The target is a blue (type 1) copper domain-containing protein from Halorubraceae.

Target sequence: MKRRSVLQAIGGGHGLIVAAGLAGCTGRVASTEQSTNTTGTSIEMTIDDVFEPAAVTISTGDRVVWRNVGIAGQDVLTSTHTVTADETRLPEGATYFASGDFTSEQAAREGYVAEERGGIEGGQEYSHTFDVPGRYEYYCIPHESTMRGSITVE

Starting binder: QLEKYMRKFKKLLRELQKEGIKMSTMKDGNYRELSLELNGNEFTAKVNVKKGKIVGMYADLEKEMSKEEEEKMIKLLKEFAKDALKVWKAKQ

The structures here are computed models, so read every effect on binding as a prediction, not a measurement.

## Mutant 1: positions 17 and 54

The binder's Q17 rests against target V69 and hydrogen-bonds to its backbone, while I54 only grazes target Q8. What happens if we change Q to E at position 17 and I to V at position 54?

Result: The pair is computed to be neutral, and the starting design remains the current lead. E17 still touches V69 but loses the hydrogen bond and brings a negative charge near target E44. New hydrogen bonds between binder T25 and target Q74 may offset this.

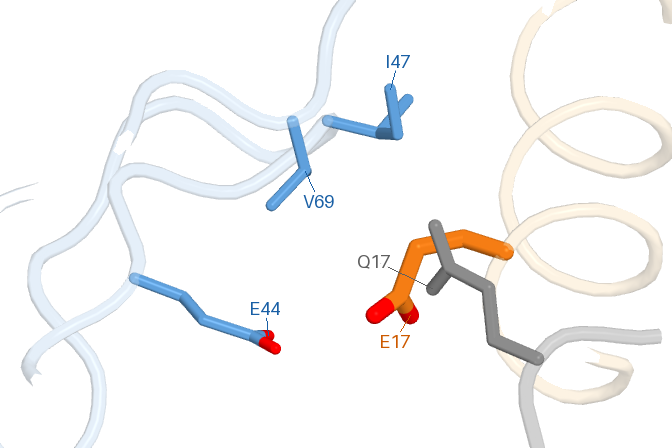
Q to E at position 17 beside target E44, I47 and V69, with the old side chain gray, the new one orange and target residues blue. The close-ups each come from a single predicted structure, whose polar contacts are dashed; only those that persist from model to model count as bonds in the text.

## Mutant 2: positions 40 and 61

Binder G40, in a loop, brushes target K2, and binder L61 pairs its backbone with target R3. How does G to W at position 40 fare alongside L to E at position 61?

Result: This mutant is computed to be unfavorable and is dropped. It has no reliable docked arrangement, so we cannot read its contacts. The loop may need glycine's flexibility, or the strand may need a nonpolar leucine.

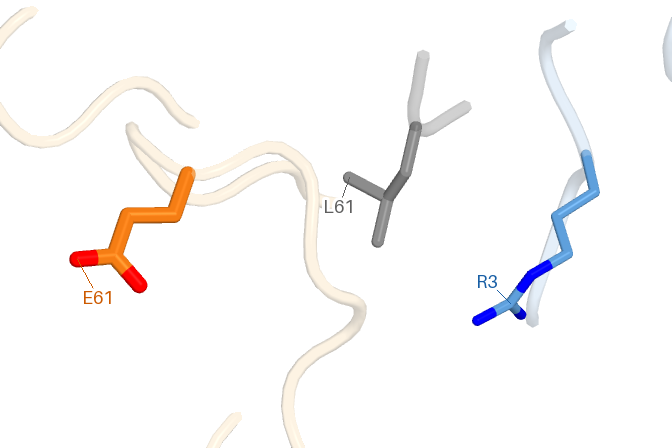
L to E at position 61 near target R3, overlaid on the earlier pose.

## Mutant 3: positions 13 and 58

On the binder's first helix, L13 nestles against target I47 and I71. On its fourth strand, Y58 lies against target R4. What do you expect from L to N at position 13 with Y to W at position 58?

Result: The computed effect is unfavorable, with no trustworthy pose, and the current lead stands. A polar amide probably suits two isoleucines poorly, though the larger ring at 58 could also contribute.

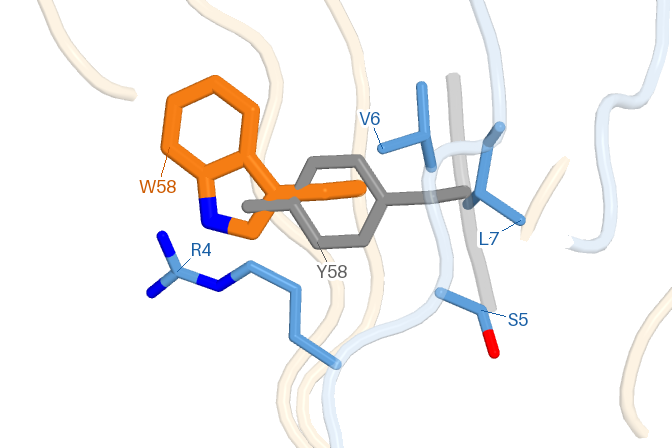
Y to W at position 58, with target R4, S5, V6 and L7.

## Mutant 4: positions 34 and 62

Binder L34 hardly reaches target L77, and binder E62 leans on target K2. Suppose we change L to N at position 34 and E to M at position 62. Which way does the prediction move?

Result: It is strongly unfavorable, and we keep neither change. The model cannot place the binder with confidence. Perhaps L34 supports the binder's own fold, or the acid at 62 helps beside a positively charged stretch of target.

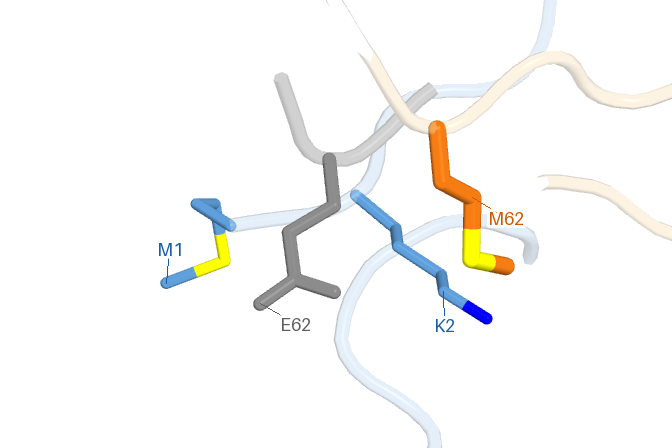
E to M at position 62 near target M1 and K2, overlaid on the earlier pose.

## Mutant 5: positions 10 and 40

The binder's K10 lies against target I47, and G40 sits at the fringe by target K2. What follows from K to T at position 10 and G to F at position 40?

Result: The changes are computed to be very unfavorable, leaving the pose uncertain and the current lead in place. Threonine may be too short to replace lysine's carbon chain against I47, and an aromatic ring again replaces the loop glycine.

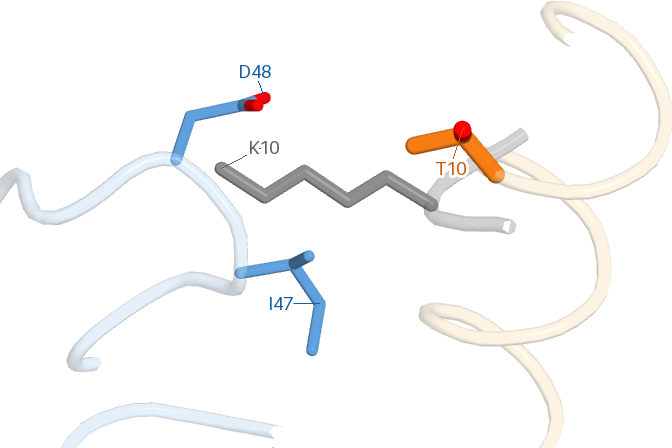
K to T at position 10 near target I47 and D48, overlaid on the earlier pose.

## Mutant 6: positions 22 and 56

Binder K22 makes no lasting target contact, and G56 only skims target Q8 and I10. What comes of K to T at position 22 with G to K at position 56?

Result: This pair is computed to be strongly favorable and becomes the current lead. Neither new residue holds on to the target, but the pose shifts. Binder T25 and K27 gain hydrogen bonds to target Q74, while binder M57 loses target Q8 and binder F43 loses target L7.

The benefit may be indirect. Both positions lie in strands, a shape that threonine favors and glycine tends to destabilize.

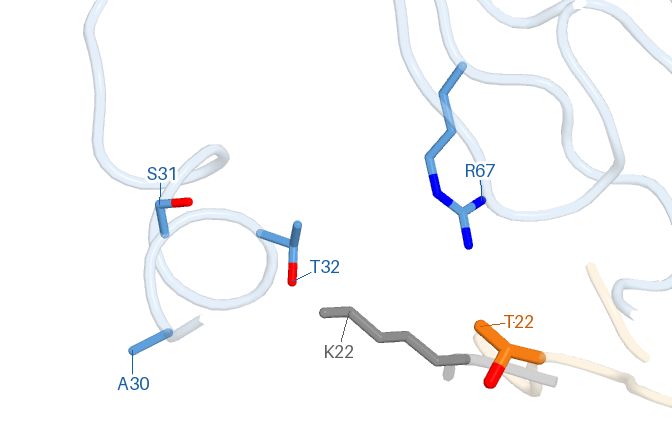
K to T at position 22, with target A30, S31, T32 and R67.

## Mutant 7: positions 25 and 32

Binder T25 now touches target I71 and pairs its backbone with target A72 and Q74. Binder R32 forms a salt bridge with target D75. How about T to L at position 25 and R to Y at position 32?

Result: The computed outcome is highly unfavorable, so both changes are discarded. L25 retains only the backbone link to A72, and Y32 hydrogen-bonds to D75 without supplying an opposite charge. Shorter strand pairing and the missing salt bridge are both plausible costs.

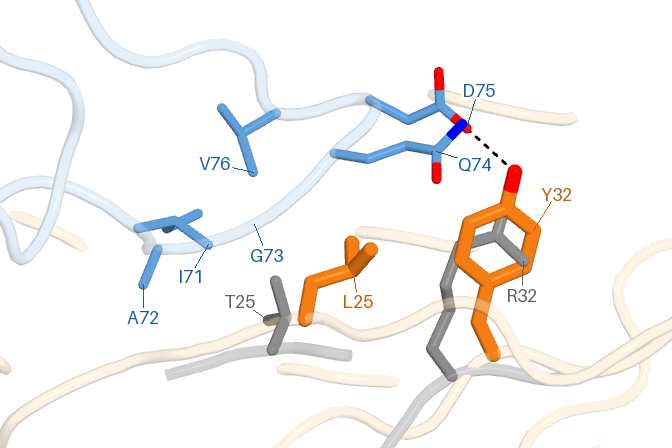
T to L at position 25 and R to Y at position 32, along target I71 to V76.

## Mutant 8: positions 22 and 70

The binder's T22 has no regular target partner, and its E70 makes only glancing contact with target L16. Where does T to H at position 22 with E to N at position 70 take us?

Result: The mutant is computed to be sharply unfavorable and is set aside, with no dependable pose. The old contacts do not explain this. Histidine favors strands less than threonine, and asparagine favors helices less than glutamate, so the fold may suffer.

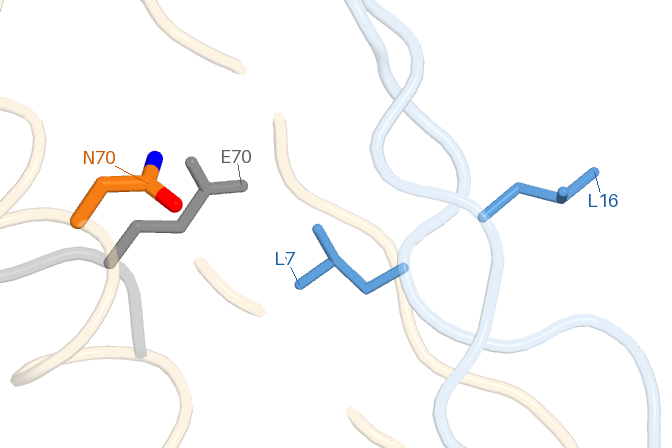
E to N at position 70, with target L7 and L16.

## Mutant 9: positions 13 and 88

Binder L13 covers target I47 and I71. Binder W88 lies against target D75 and L77 and hydrogen-bonds to D75. What if we change L to D at position 13 and W to N at position 88?

Result: A large unfavorable effect is computed, no clear pose emerges, and the current lead stays. Both changes replace bulky, water-avoiding side chains with small polar ones, probably leaving the target's nonpolar surface poorly covered.

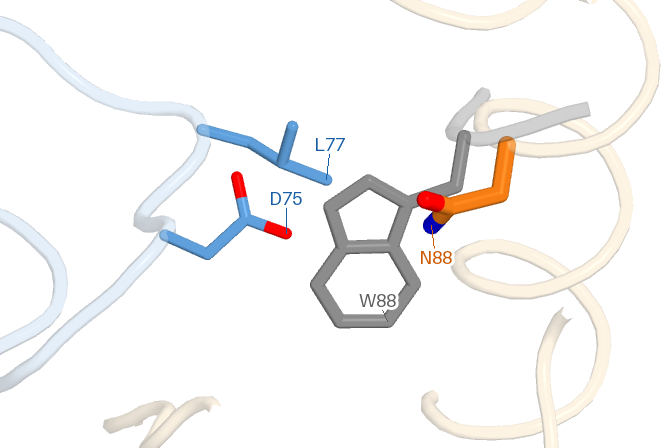
W to N at position 88 near target D75 and L77, overlaid on the earlier pose.

## Mutant 10: positions 13 and 14

Next to binder L13 and its two target isoleucines, binder R14 makes a salt bridge with target D48. What is your guess for L to I at position 13 and R to A at position 14?

Result: Together they are computed to be very unfavorable, and we leave them behind. The binder's placement is unresolved. Alanine cannot form the salt bridge, and isoleucine, though nonpolar, branches closer to the backbone and may fit differently.

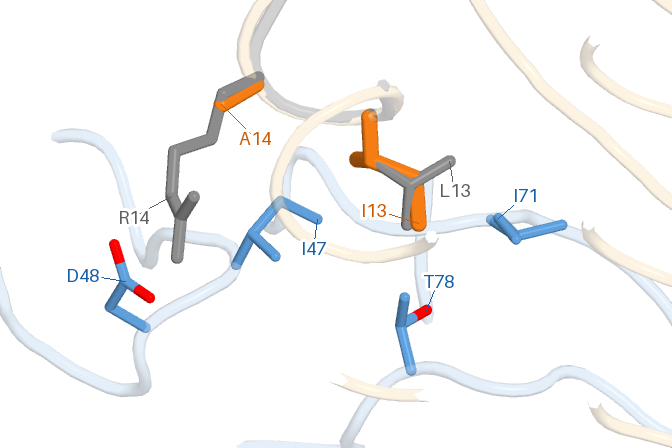
L to I at position 13 and R to A at position 14 near target I47, D48 and I71, overlaid on the earlier pose.

## Mutant 11: positions 23 and 59

Binder M23 touches target I71 and pairs its backbone with target A72, while binder A59 pairs with target S5. What do M to F at position 23 and A to F at position 59 do?

Result: The prediction is strongly unfavorable, without a convincing pose, so the current lead is unchanged. A rigid ring at either site might crowd the neighboring strands out of alignment.

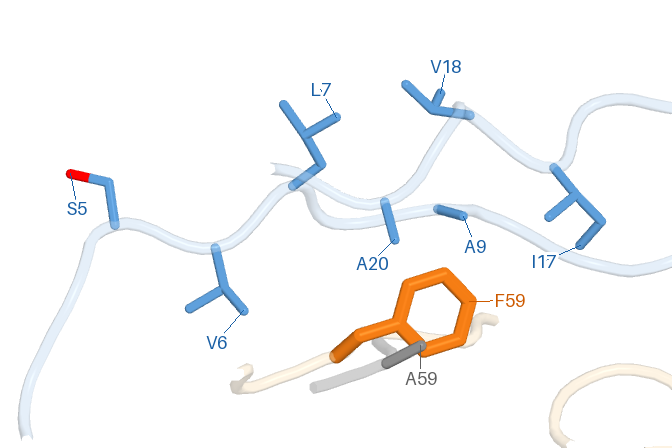
A to F at position 59, with target residues including S5, V6 and L7.

## Mutant 12: positions 10 and 61

Recall that binder K10 meets target I47 and binder L61 pairs with target R3. How does the design respond to K to Y at position 10 and L to Y at position 61?

Result: This mutant is also computed to be highly unfavorable and is dropped. With no settled pose, we can only suspect that tyrosine fits one or both sites less well than the aliphatic chains it replaces.

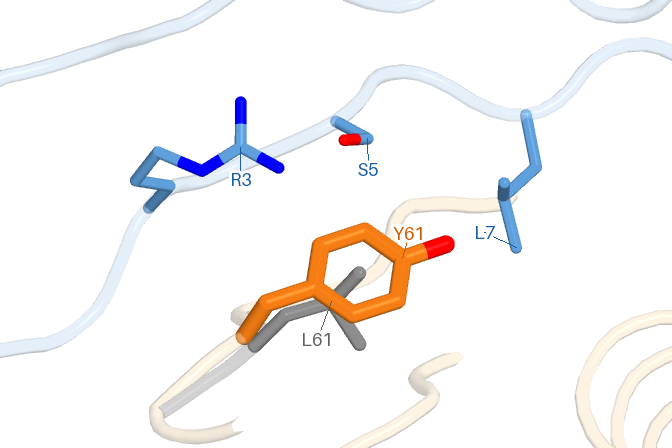
L to Y at position 61 near target R3, S5 and L7, overlaid on the earlier pose.

## Mutant 13: positions 10 and 32

Binder K10 rests on target I47, and binder R32 pairs its charge with target D75. What should we expect from K to R at position 10 and R to F at position 32?

Result: The computed effect is large and unfavorable, the pose is unreliable, and neither change is kept. Phenylalanine offers D75 neither a charge nor a side-chain hydrogen bond. That seems the likelier cause, although arginine at 10 is never tested alone.

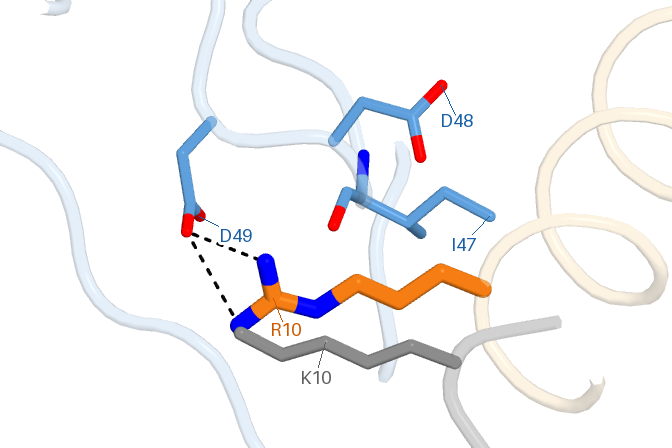
K to R at position 10, with target I47, D48 and D49.

## Mutant 14: positions 25 and 59

Besides touching target I71 and pairing with target A72 and Q74, binder T25 makes an extra hydrogen bond to the Q74 backbone. Binder A59 meets target S5 through backbone alone. What happens with T to V at position 25 and A to Q at position 59?

Result: These changes are computed to be favorable, giving a new current lead. V25 loses the extra bond but keeps the I71 contact and both backbone pairings. Q59 keeps its pairing and adds contact with target S5 and L7. As the pose shifts, binder V55 and M57 pair with target I10 and Q8.

Valine preserves threonine's branched shape, unlike leucine, and glutamine can bend where phenylalanine cannot. Either may help the strands align.

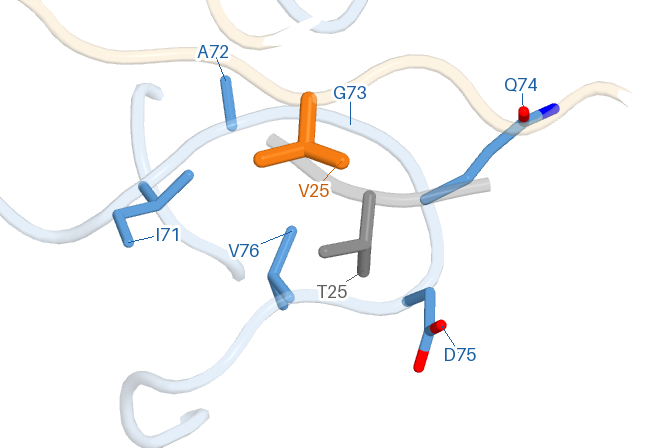
T to V at position 25, along target I71 to V76.

## Mutant 15: positions 9 and 42

Binder F9 spans target I71 and L77, while binder E42 just reaches target K2. How do F to Y at position 9 and E to G at position 42 compare with the current lead?

Result: They are computed to be unfavorable and are not adopted. Y9 keeps L77 and hydrogen-bonds to the target V76 backbone, but leaves I71. Binder M23 also loses its pairing with target A72. The hydroxyl may draw the ring out of place, and glycine may loosen the strand at 42.

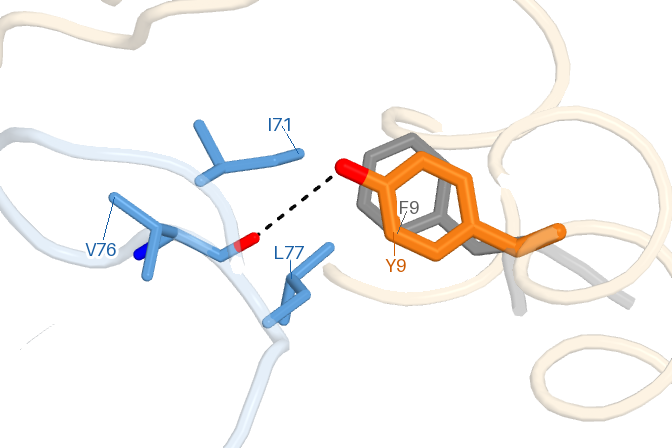
F to Y at position 9, with target I71, V76 and L77.

## Mutant 16: positions 74 and 88

Binder I74 touches target L7, and binder W88 covers target D75 and L77 while hydrogen-bonding to D75. What results from I to S at position 74 and W to Y at position 88?

Result: The computed effect is about even, so the current lead holds. S74 scarcely reaches L7, and binder V25 and K27 lose their bonds to target Q74. Y88 still bonds to D75, covers L77 and adds target V76. Unlike asparagine, tyrosine combines a broad ring with a hydrogen-bond donor, which may explain the tolerance.

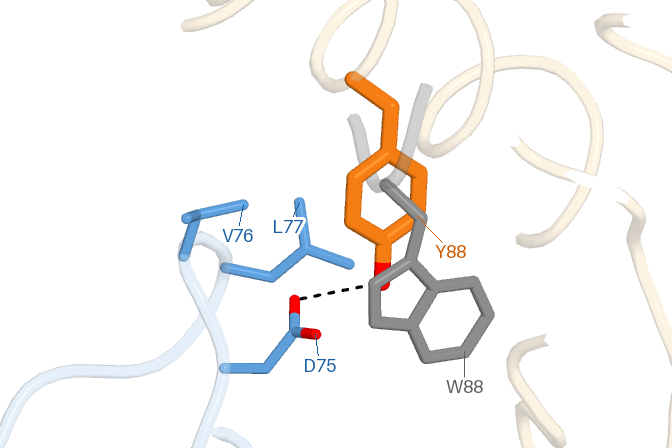
W to Y at position 88, with target D75, V76 and L77.

## Mutant 17: positions 15 and 17

Binder E15 has no persistent target contact. In the current lead, binder Q17 touches target V69 and hydrogen-bonds to target E44. What about E to K at position 15 and Q to N at position 17?

Result: This mutant is computed to be strongly favorable and takes over as the current lead. N17 stays against V69 and bonds to its backbone, while K15 remains out of contact. The shorter amide may fit better, although glutamine made that same bond in the starting design. The charge reversal at 15 could also help near this acidic part of the target.

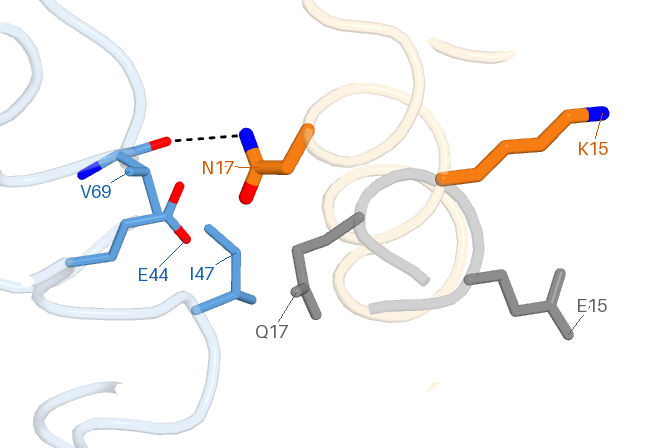
Q to N at position 17 and E to K at position 15, with target E44, I47 and V69.

## Mutant 18: positions 24 and 54

Binder S24 lies against target A72, and binder I54 grazes target Q8. What do you predict for S to L at position 24 and I to M at position 54?

Result: The pair is computed to make little difference and is not carried forward. L24 touches the same A72, and M54 only brushes target Q8 and I10, so the swaps appear to add little useful contact.

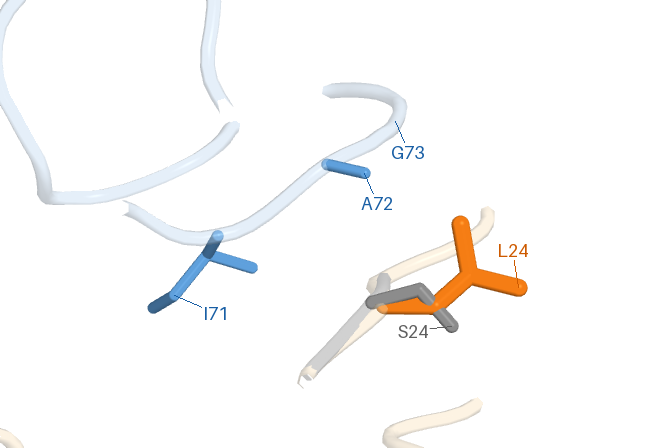
S to L at position 24 near target I71, A72 and G73, with the old binder overlaid on the new pose.

## What this target wants

The best design is mutant 17, which combines K15, N17, T22, V25, K56 and Q59. It has a confidently modeled interface and is computed to be far more favorable than the start.

Final binder: QLEKYMRKFKKLLRKLNKEGITMSVMKDGNYRELSLELNGNEFTAKVNVKKGKIVKMYQDLEKEMSKEEEEKMIKLLKEFAKDALKVWKAKQ

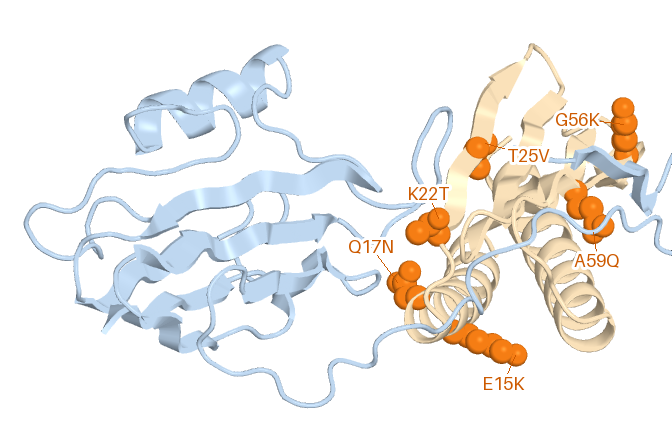
The final complex, with the target pale blue, the binder pale orange and side chains that differ from the start as orange spheres.

The predictions favor backbone pairing along two stretches. Binder positions 55, 57, 59 and 61 run alongside target R3 to I10, supported by a salt bridge from binder D60 to target R4. Binder positions 23, 25 and 27 meet target A72 and Q74. Strand-friendly threonine at 22, compact valine at 25, and flexible lysine and glutamine at 56 and 59 accompany the gains.

Target I47, I71 and L77 appear to want nonpolar cover from binder F9, L13, M23, V25, F80, V87 and the carbon chain of K10. Target D48 and D75 suit the positive charges of binder R14 and R32. The models also favor a small neutral amide at binder position 17 and a hydrogen-bonding aromatic at 88.

They argue against polar residues at binder position 13, removing either arginine, and adding rings at 10, 23, 40, 59 or 61. Because every mutant carries two changes, each of these single-position preferences remains an inference.